Reshaping a helical minibinder against a DUF5615 protein

The target was a DUF5615 domain-containing protein from a Chloroflexota bacterium, possibly just one domain of it. Its binding site combined a largely nonpolar helical face, neighbouring strand and loop residues, and a positively charged patch on another helix.

Target sequence: MNIFVDENVPLQIVALLRAEGYQVEYVMRQVEDRIILENAYKQRALLITSDKDFERLVLDERKPTAGILLLRVSRTIPIRDRAKILVDVLKHRKNELQGAFTTLTEAIIDIRRPLP

Starting binder, 65 residues: SFDSMSHAEKVAYVRERSKSVIDRHEAALRAVANSPNPSEEAFNRVYDGFEAEQEIIKSQLDQLH

Computed backbone of the complex, before any changes:
């Protein structure tokens, strides 16, 4: 699984994902969100981000995606625990994330698929 | 210094610094995982040890938007 991680996600999470064996590209936001999304799709990469603007691009504008995971776990939870929640989802729910817009909090995982 | 760099130089600097922090943090996490006593406290010390650098990089990234 190829993963793109947006710059608004802490670098500690990128480091943990790489240590877990994932192929992770860290993406600095020096280009528009549309271009970030397009590049992730070309690489068939899951895009992990804290930026809600990707919701509009995927669900409203129906831009192609290999999957987006919107990371919304509370910042009051220590970074390692937030990262463990993310890794658990990647390990156990991998197939459900492909092509979906997923919102992840400490309490729920909300998986939405764009309408045809 | 960072403030005296051009925009392009700042982008290149932050890109390389981010890569360095990620690489070093990953290596430290792997070292704990492979140690004789991989404990919750040992992993927490690694996360805590990189927090200050993360905050500096985030501040620099925010300046580049």
């Amino acid at each position: 699984m190829n993963i793109f991680v947006d710059e608004n996600v802490p670098l500690q999470i990128v480091a943990l994902l790489r240590a877990e064996g994932y192929q992770v590209e860290y993406v600095m936001r020096q280009v528009e969100d549309r271009i970030i999304l397009e590049n992730a799709y070309k690489q068939r990469a899951l895009l992990i981000t804290s930026d809600k603007d990707f919701e509009r691009l995927v669900l409203d504008e129906r831009k192609p995606t290999a999957g987006i995971l919107l990371l919304r776990v509370s910042r009051t939870i220590p970074i390692r625990d937030r990262a463990k929640i993310l890794v658990d989802v990647l390990k156990h729910r991998k197939n459900e994330l492909q092509g979906a817009f997923t919102t992840l909090t400490e309490a729920i995982i909300d998986i939405r698929r764009p309408l045809p | 210094s960072f403030d005296s760099m051009s925009h392009a130089e700042k982008v290149a600097y932050v890109r390389e610094r981010s890569k360095s922090v990620i690489d070093r943090h990953e290596a430290a996490l792997r070292a704990v995982a492979n140690s004789p006593n991989p404990s919750e406290e040992a992993f927490n010390r690694v996360y805590d040890g990189f927090e200050a650098e993360q905050e500096i990089i985030k501040s620099q990234l925010d300046q580049l938007h």

The binder's first helix lay across target L11, Q12, A15, R18 and A19, and also reached Y26, M28 and Q30. Its second helix ran from the target's R80 and K84, past P10 and L11, to E7. All structures here were models, and every binding outcome was a computed prediction rather than a measurement. Each variant made one substitution in the best design so far and was compared with that design.

1. E40R was predicted to be damaging and was dropped. In the binder's second helix, E40 had formed salt bridges with target R80 and K84, despite lying near the negative D81. Arginine gave up those bridges and put a positive charge beside R80, a repulsion that probably contributed to the decline.

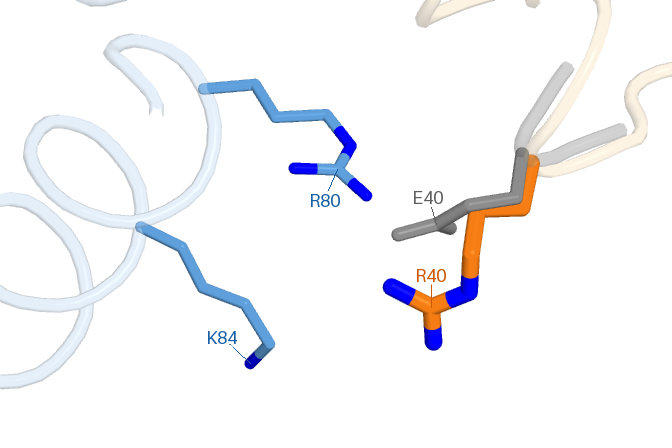
E40R beside target R80 and K84, with the old side chain in gray, the new one in orange and target residues in blue. Here and below, any dashes link polar atoms that lie close in one sampled model; the text goes by what most predictions agree on, which may be fewer bonds.

2. H25M improved the modelled interface and was kept. Both side chains lay against target Q12 and A15 from the first helix, while binder I22 and E26 lost contact with A15. Flexible, nonpolar methionine may have fitted over the small alanine better than a rigid, polar ring did.

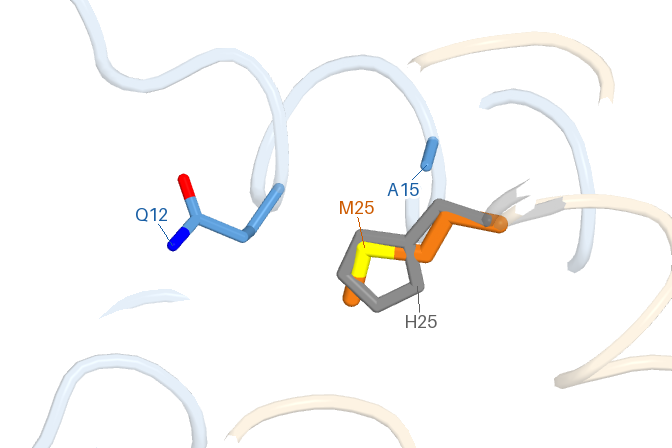
H25M with target Q12 and A15.

3. H7F scored below the best design so far. Near the start of the first helix, histidine had made a hydrogen bond to target Q30. Phenylalanine lacks the ring nitrogens for that bond and only grazed Q30, apparently offering little in exchange.

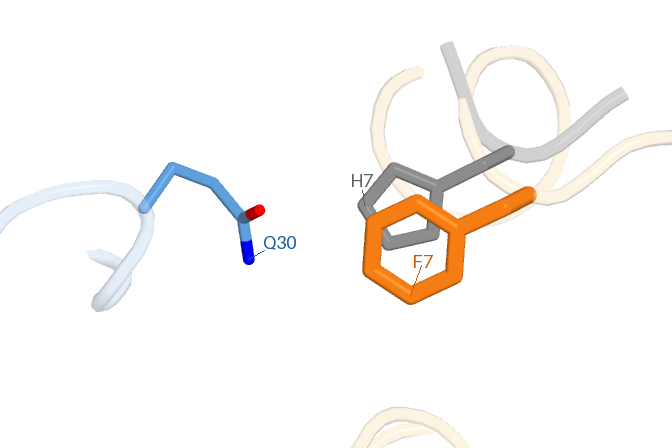
H7F next to target Q30.

4. Y47N was predicted to be tolerated, with no gain, so tyrosine stayed. From the second helix, its ring had rested against target Q12, I79 and R80. The shorter asparagine reached only R80, and binder E26 lost touch with target A19. The unchanged outcome suggested that the ring's wider reach was dispensable.

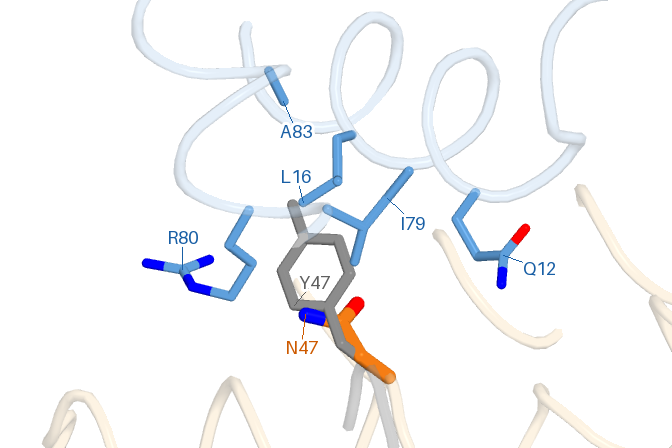
Y47N among target Q12, L16, I79, R80 and A83.

5. With Q54R, the modelled interface deteriorated sharply. Glutamine, in the second helix, had nestled against target P10, L11 and Q12 and hydrogen-bonded to the L11 backbone. The variant could not be placed reliably on the target, so its contacts were unknown. A positive charge may have been costly in this close-fitting, uncharged spot.

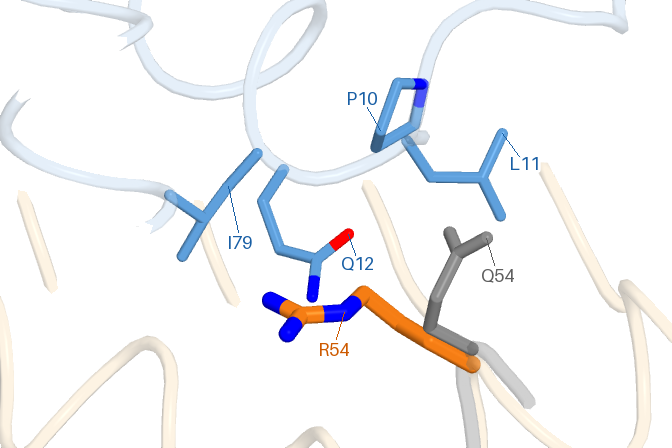
Q54R laid onto the earlier design's pose, with target P10, L11, Q12 and I79.

6. V21M was superior by the score and joined H25M in the design. Valine had reached only target L11 from the first helix, whereas the longer methionine also met Q12. Binder I22 regained target A15, and hydrogen bonds involving backbone atoms appeared between binder E40 and target R80, and between binder Y47 and target Q12. Fuller coverage of this patch plausibly helped both helices settle.

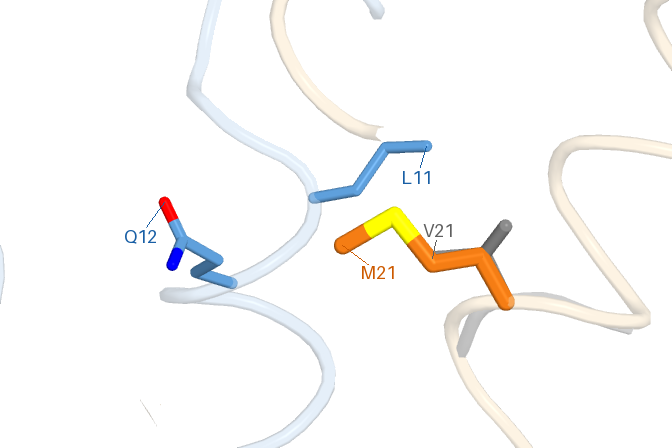
V21M with target L11 and Q12.

7. L64I scored level with the best design so far and was not adopted. At the end of the second helix, either isomer merely brushed target M28 and Q30. Binder H7 lost its hydrogen bond to Q30 and binder M21 its contact with target Q12, without an evident penalty.

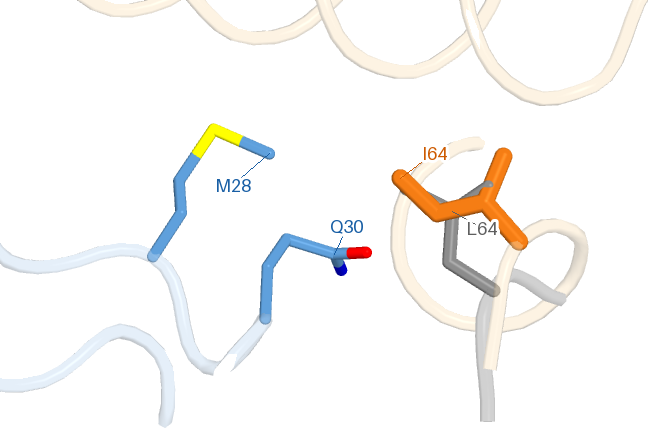
L64I near target M28 and Q30.

8. Q54Y was predicted to be advantageous and was carried forward. Tyrosine gave up glutamine's hydrogen bonds to the backbone of target L11 and Q12, but still covered P10, L11 and Q12 and extended to I79. Along the same helix, binder N44 came against target R80 as E40 and F43 lost their interactions with it. A broad, neutral ring seemed to suit the proline and aliphatic side chains here, where charged arginine had fared badly.

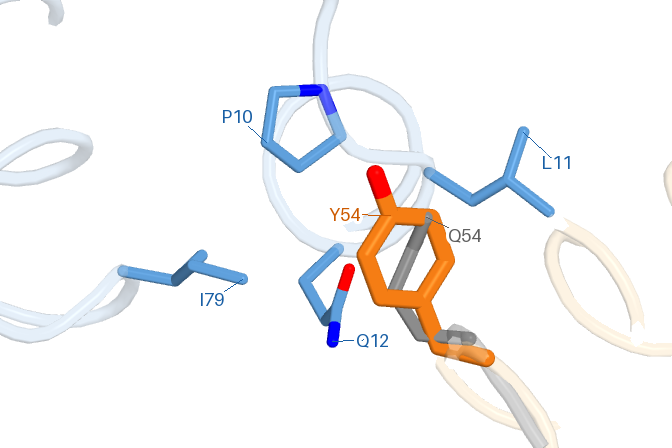
Q54Y among target P10, L11, Q12 and I79.

9. M21Y left the modelled interface about as good as before, and methionine remained. Tyrosine touched the same target residues, L11 and Q12. Reaching beyond valine's span seemed to matter more than whether a chain or a ring did it.

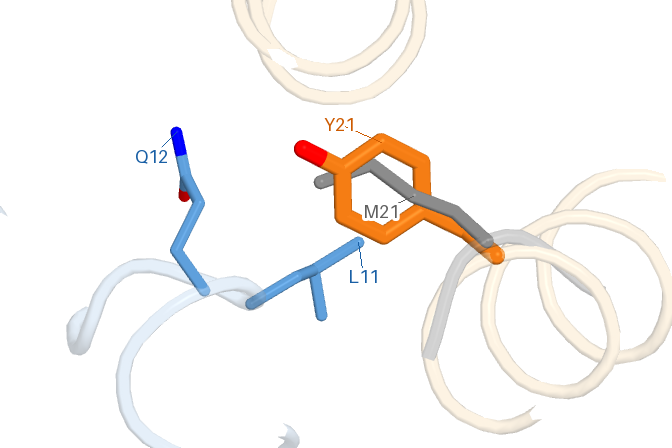
M21Y with target L11 and Q12.

10. E40S made no real difference to the score and was not retained. By now binder E40 bridged only to target K84, and serine made no lasting contact. The remaining bridge therefore appeared expendable. The earlier arginine penalty may have reflected repulsion, the loss of the R80 bridge present then, or both.

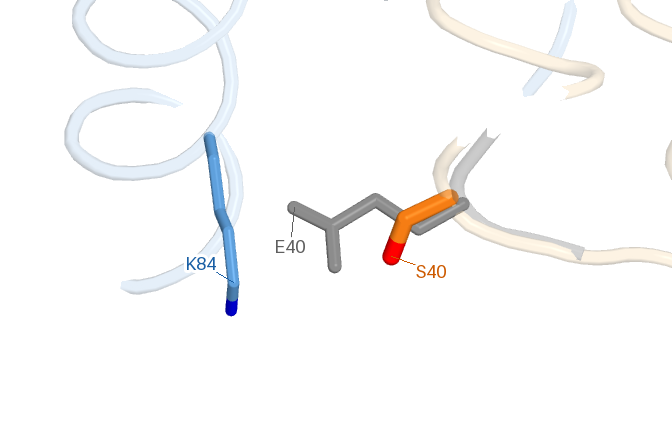
E40S near target K84.

11. V14T was predicted to be neutral, and the binder kept its valine. Both residues leaned on target M28 from the first helix. Threonine has nearly valine's shape, which probably preserved the contact despite the added hydroxyl.

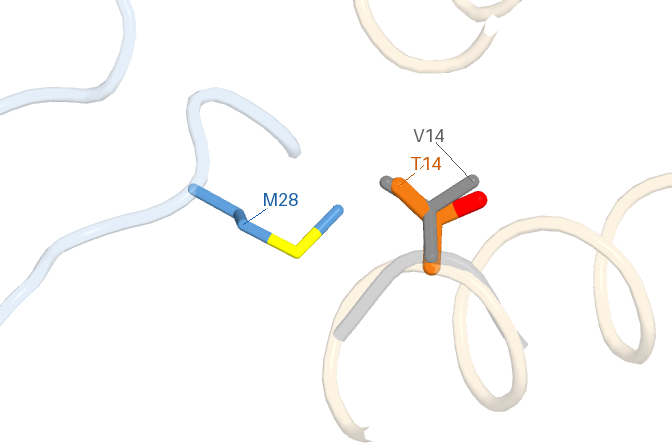
V14T beside target M28.

12. V11I scored neither above nor below the best design so far and was set aside. Like valine, isoleucine sat against target Q30 from the first helix. Its extra carbon found no new partner at this edge of the site.

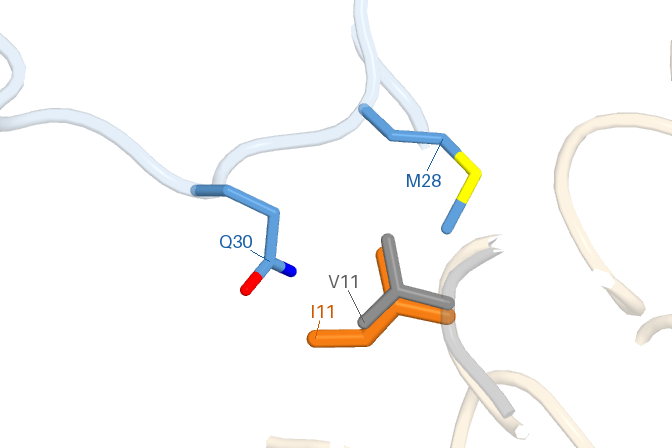
V11I with target M28 and Q30.

13. M25L was inferior by the score, so methionine stayed. Leucine still met target Q12 and A15, while binder E26 gained contact with A15 and binder L61 with target E7. These contacts did not explain the decline. Since histidine also fared less well, methionine's slender, unbranched shape may have mattered beyond its nonpolar character.

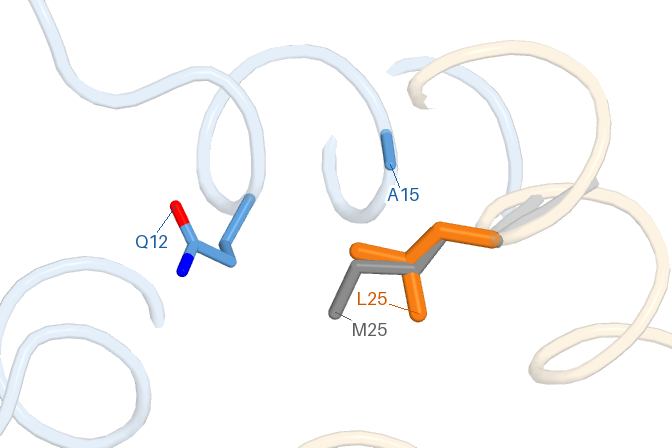
M25L with target Q12 and A15.

14. Y47F was tolerated in the prediction but brought no advantage and was left out. Tyrosine had been touching target Q12 and R80, and phenylalanine added L16 and I79. As with asparagine, changing how much surface this position covered had little effect.

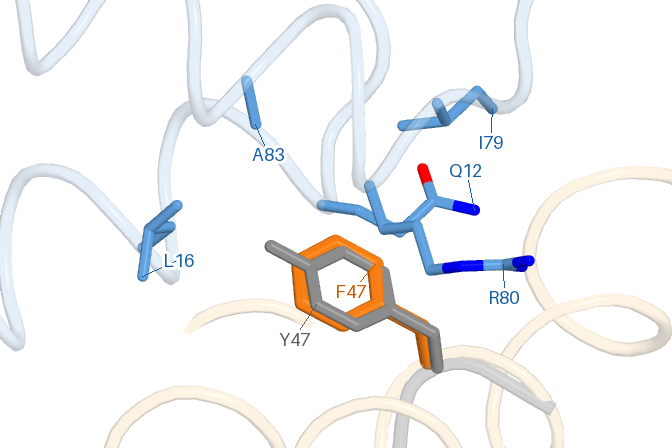
Y47F among target Q12, L16, I79, R80 and A83.

15. With S18A, the modelled interface held steady, and serine was retained. Both small side chains fitted against target L11 and Y26 from the first helix. Serine had shown no hydrogen bond to the target, so its hydroxyl was probably easy to spare.

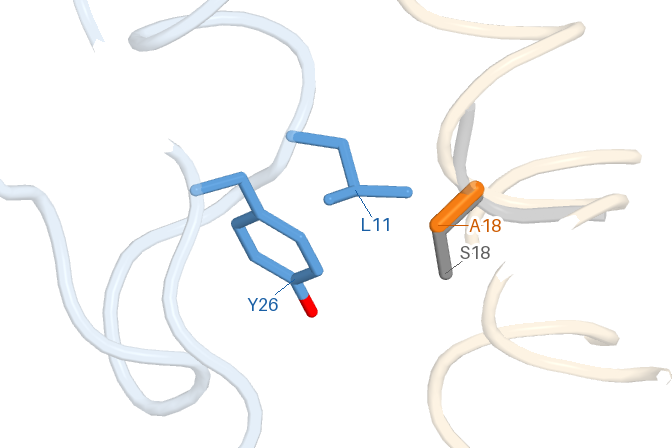
S18A against target L11 and Y26.

16. E26V scored far below the best design so far. In the first helix, glutamate had lain along target R18 and A19, and with valine no trustworthy binding arrangement emerged. A negative side chain may suit the surroundings of R18, although no salt bridge was seen from this position. Valine's weaker preference for helices could have added to the cost.

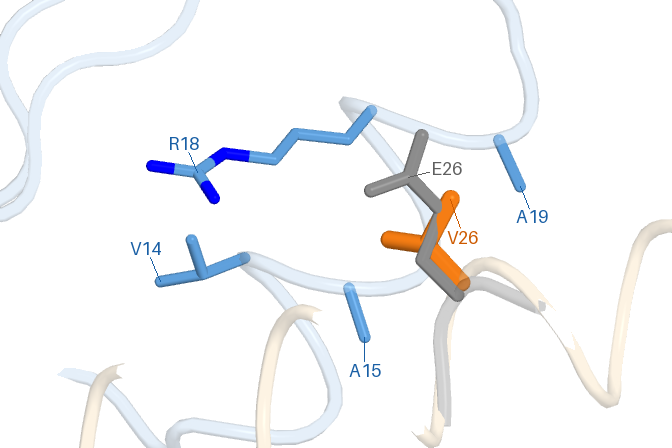
E26V laid onto the earlier design's pose, with target V14, A15, R18 and A19.

17. L29M gave essentially the same score, leaving leucine in place. Late in the first helix, either side chain covered target A15, L16 and A19. This nonpolar patch seemed to accept both shapes, unlike the spot under binder position 25.

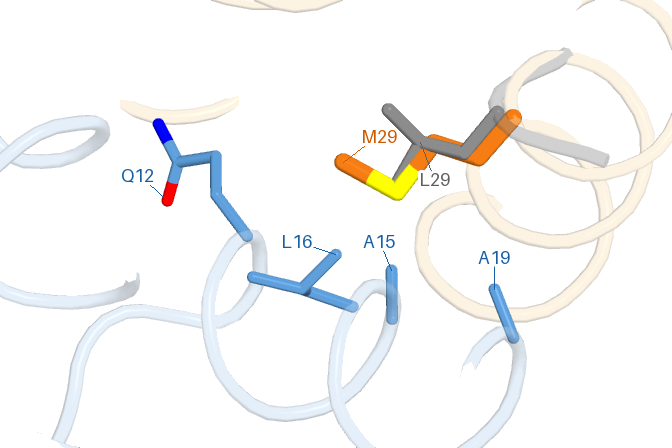
L29M with target Q12, A15, L16 and A19.

18. E26L was predicted to be severely damaging. Binder E26 had rested on target R18 and A19, whereas the leucine variant's placement was too uncertain to interpret. Leucine favours helices, so helix preference alone could not account for both results at this position. Losing glutamate's charge or polarity was the likelier shared cause.

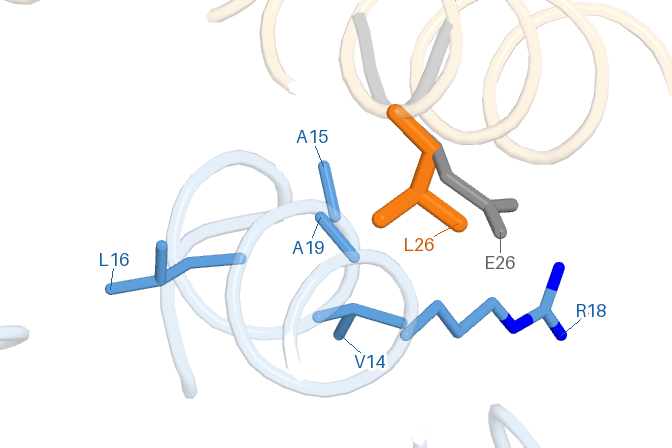
E26L laid onto the earlier design's pose, with target V14, A15, L16, R18 and A19.

The best design overall carried V21M/H25M/Q54Y. It scored far above the starting binder, and its interface was predicted with confidence.

Final sequence: SFDSMSHAEKVAYVRERSKSMIDRMEAALRAVANSPNPSEEAFNRVYDGFEAEYEIIKSQLDQLH

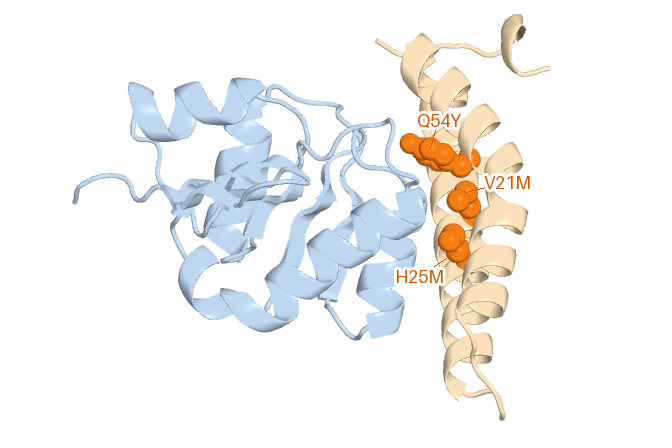
The final complex, with the target in pale blue, the binder in pale orange and the side chains changed from the start as orange spheres.

For this target, the predictions favoured uncharged side chains with enough reach to cover the surface around P10, L11, Q12 and A15. On the binder, that meant methionine or tyrosine at 21, methionine at 25, and tyrosine at 54, which extended to target I79. They also favoured keeping glutamate at binder position 26, beside target R18 and A19. Binder I22 lay across the central nonpolar face, and D23 and R30 made polar contacts with target R18, but these three were never varied.

Other binder positions were more forgiving in the models, accepting serine or alanine at 18, leucine or methionine at 29, and tyrosine, phenylalanine or asparagine at 47. Conservative changes at 11, 14 and 64 made little difference, as did serine at 40. The predictions argued most strongly against arginine at 54 and valine or leucine at 26. They also disfavoured arginine at 40 near the target's positive patch, leucine or histidine at 25, and phenylalanine in place of histidine at 7.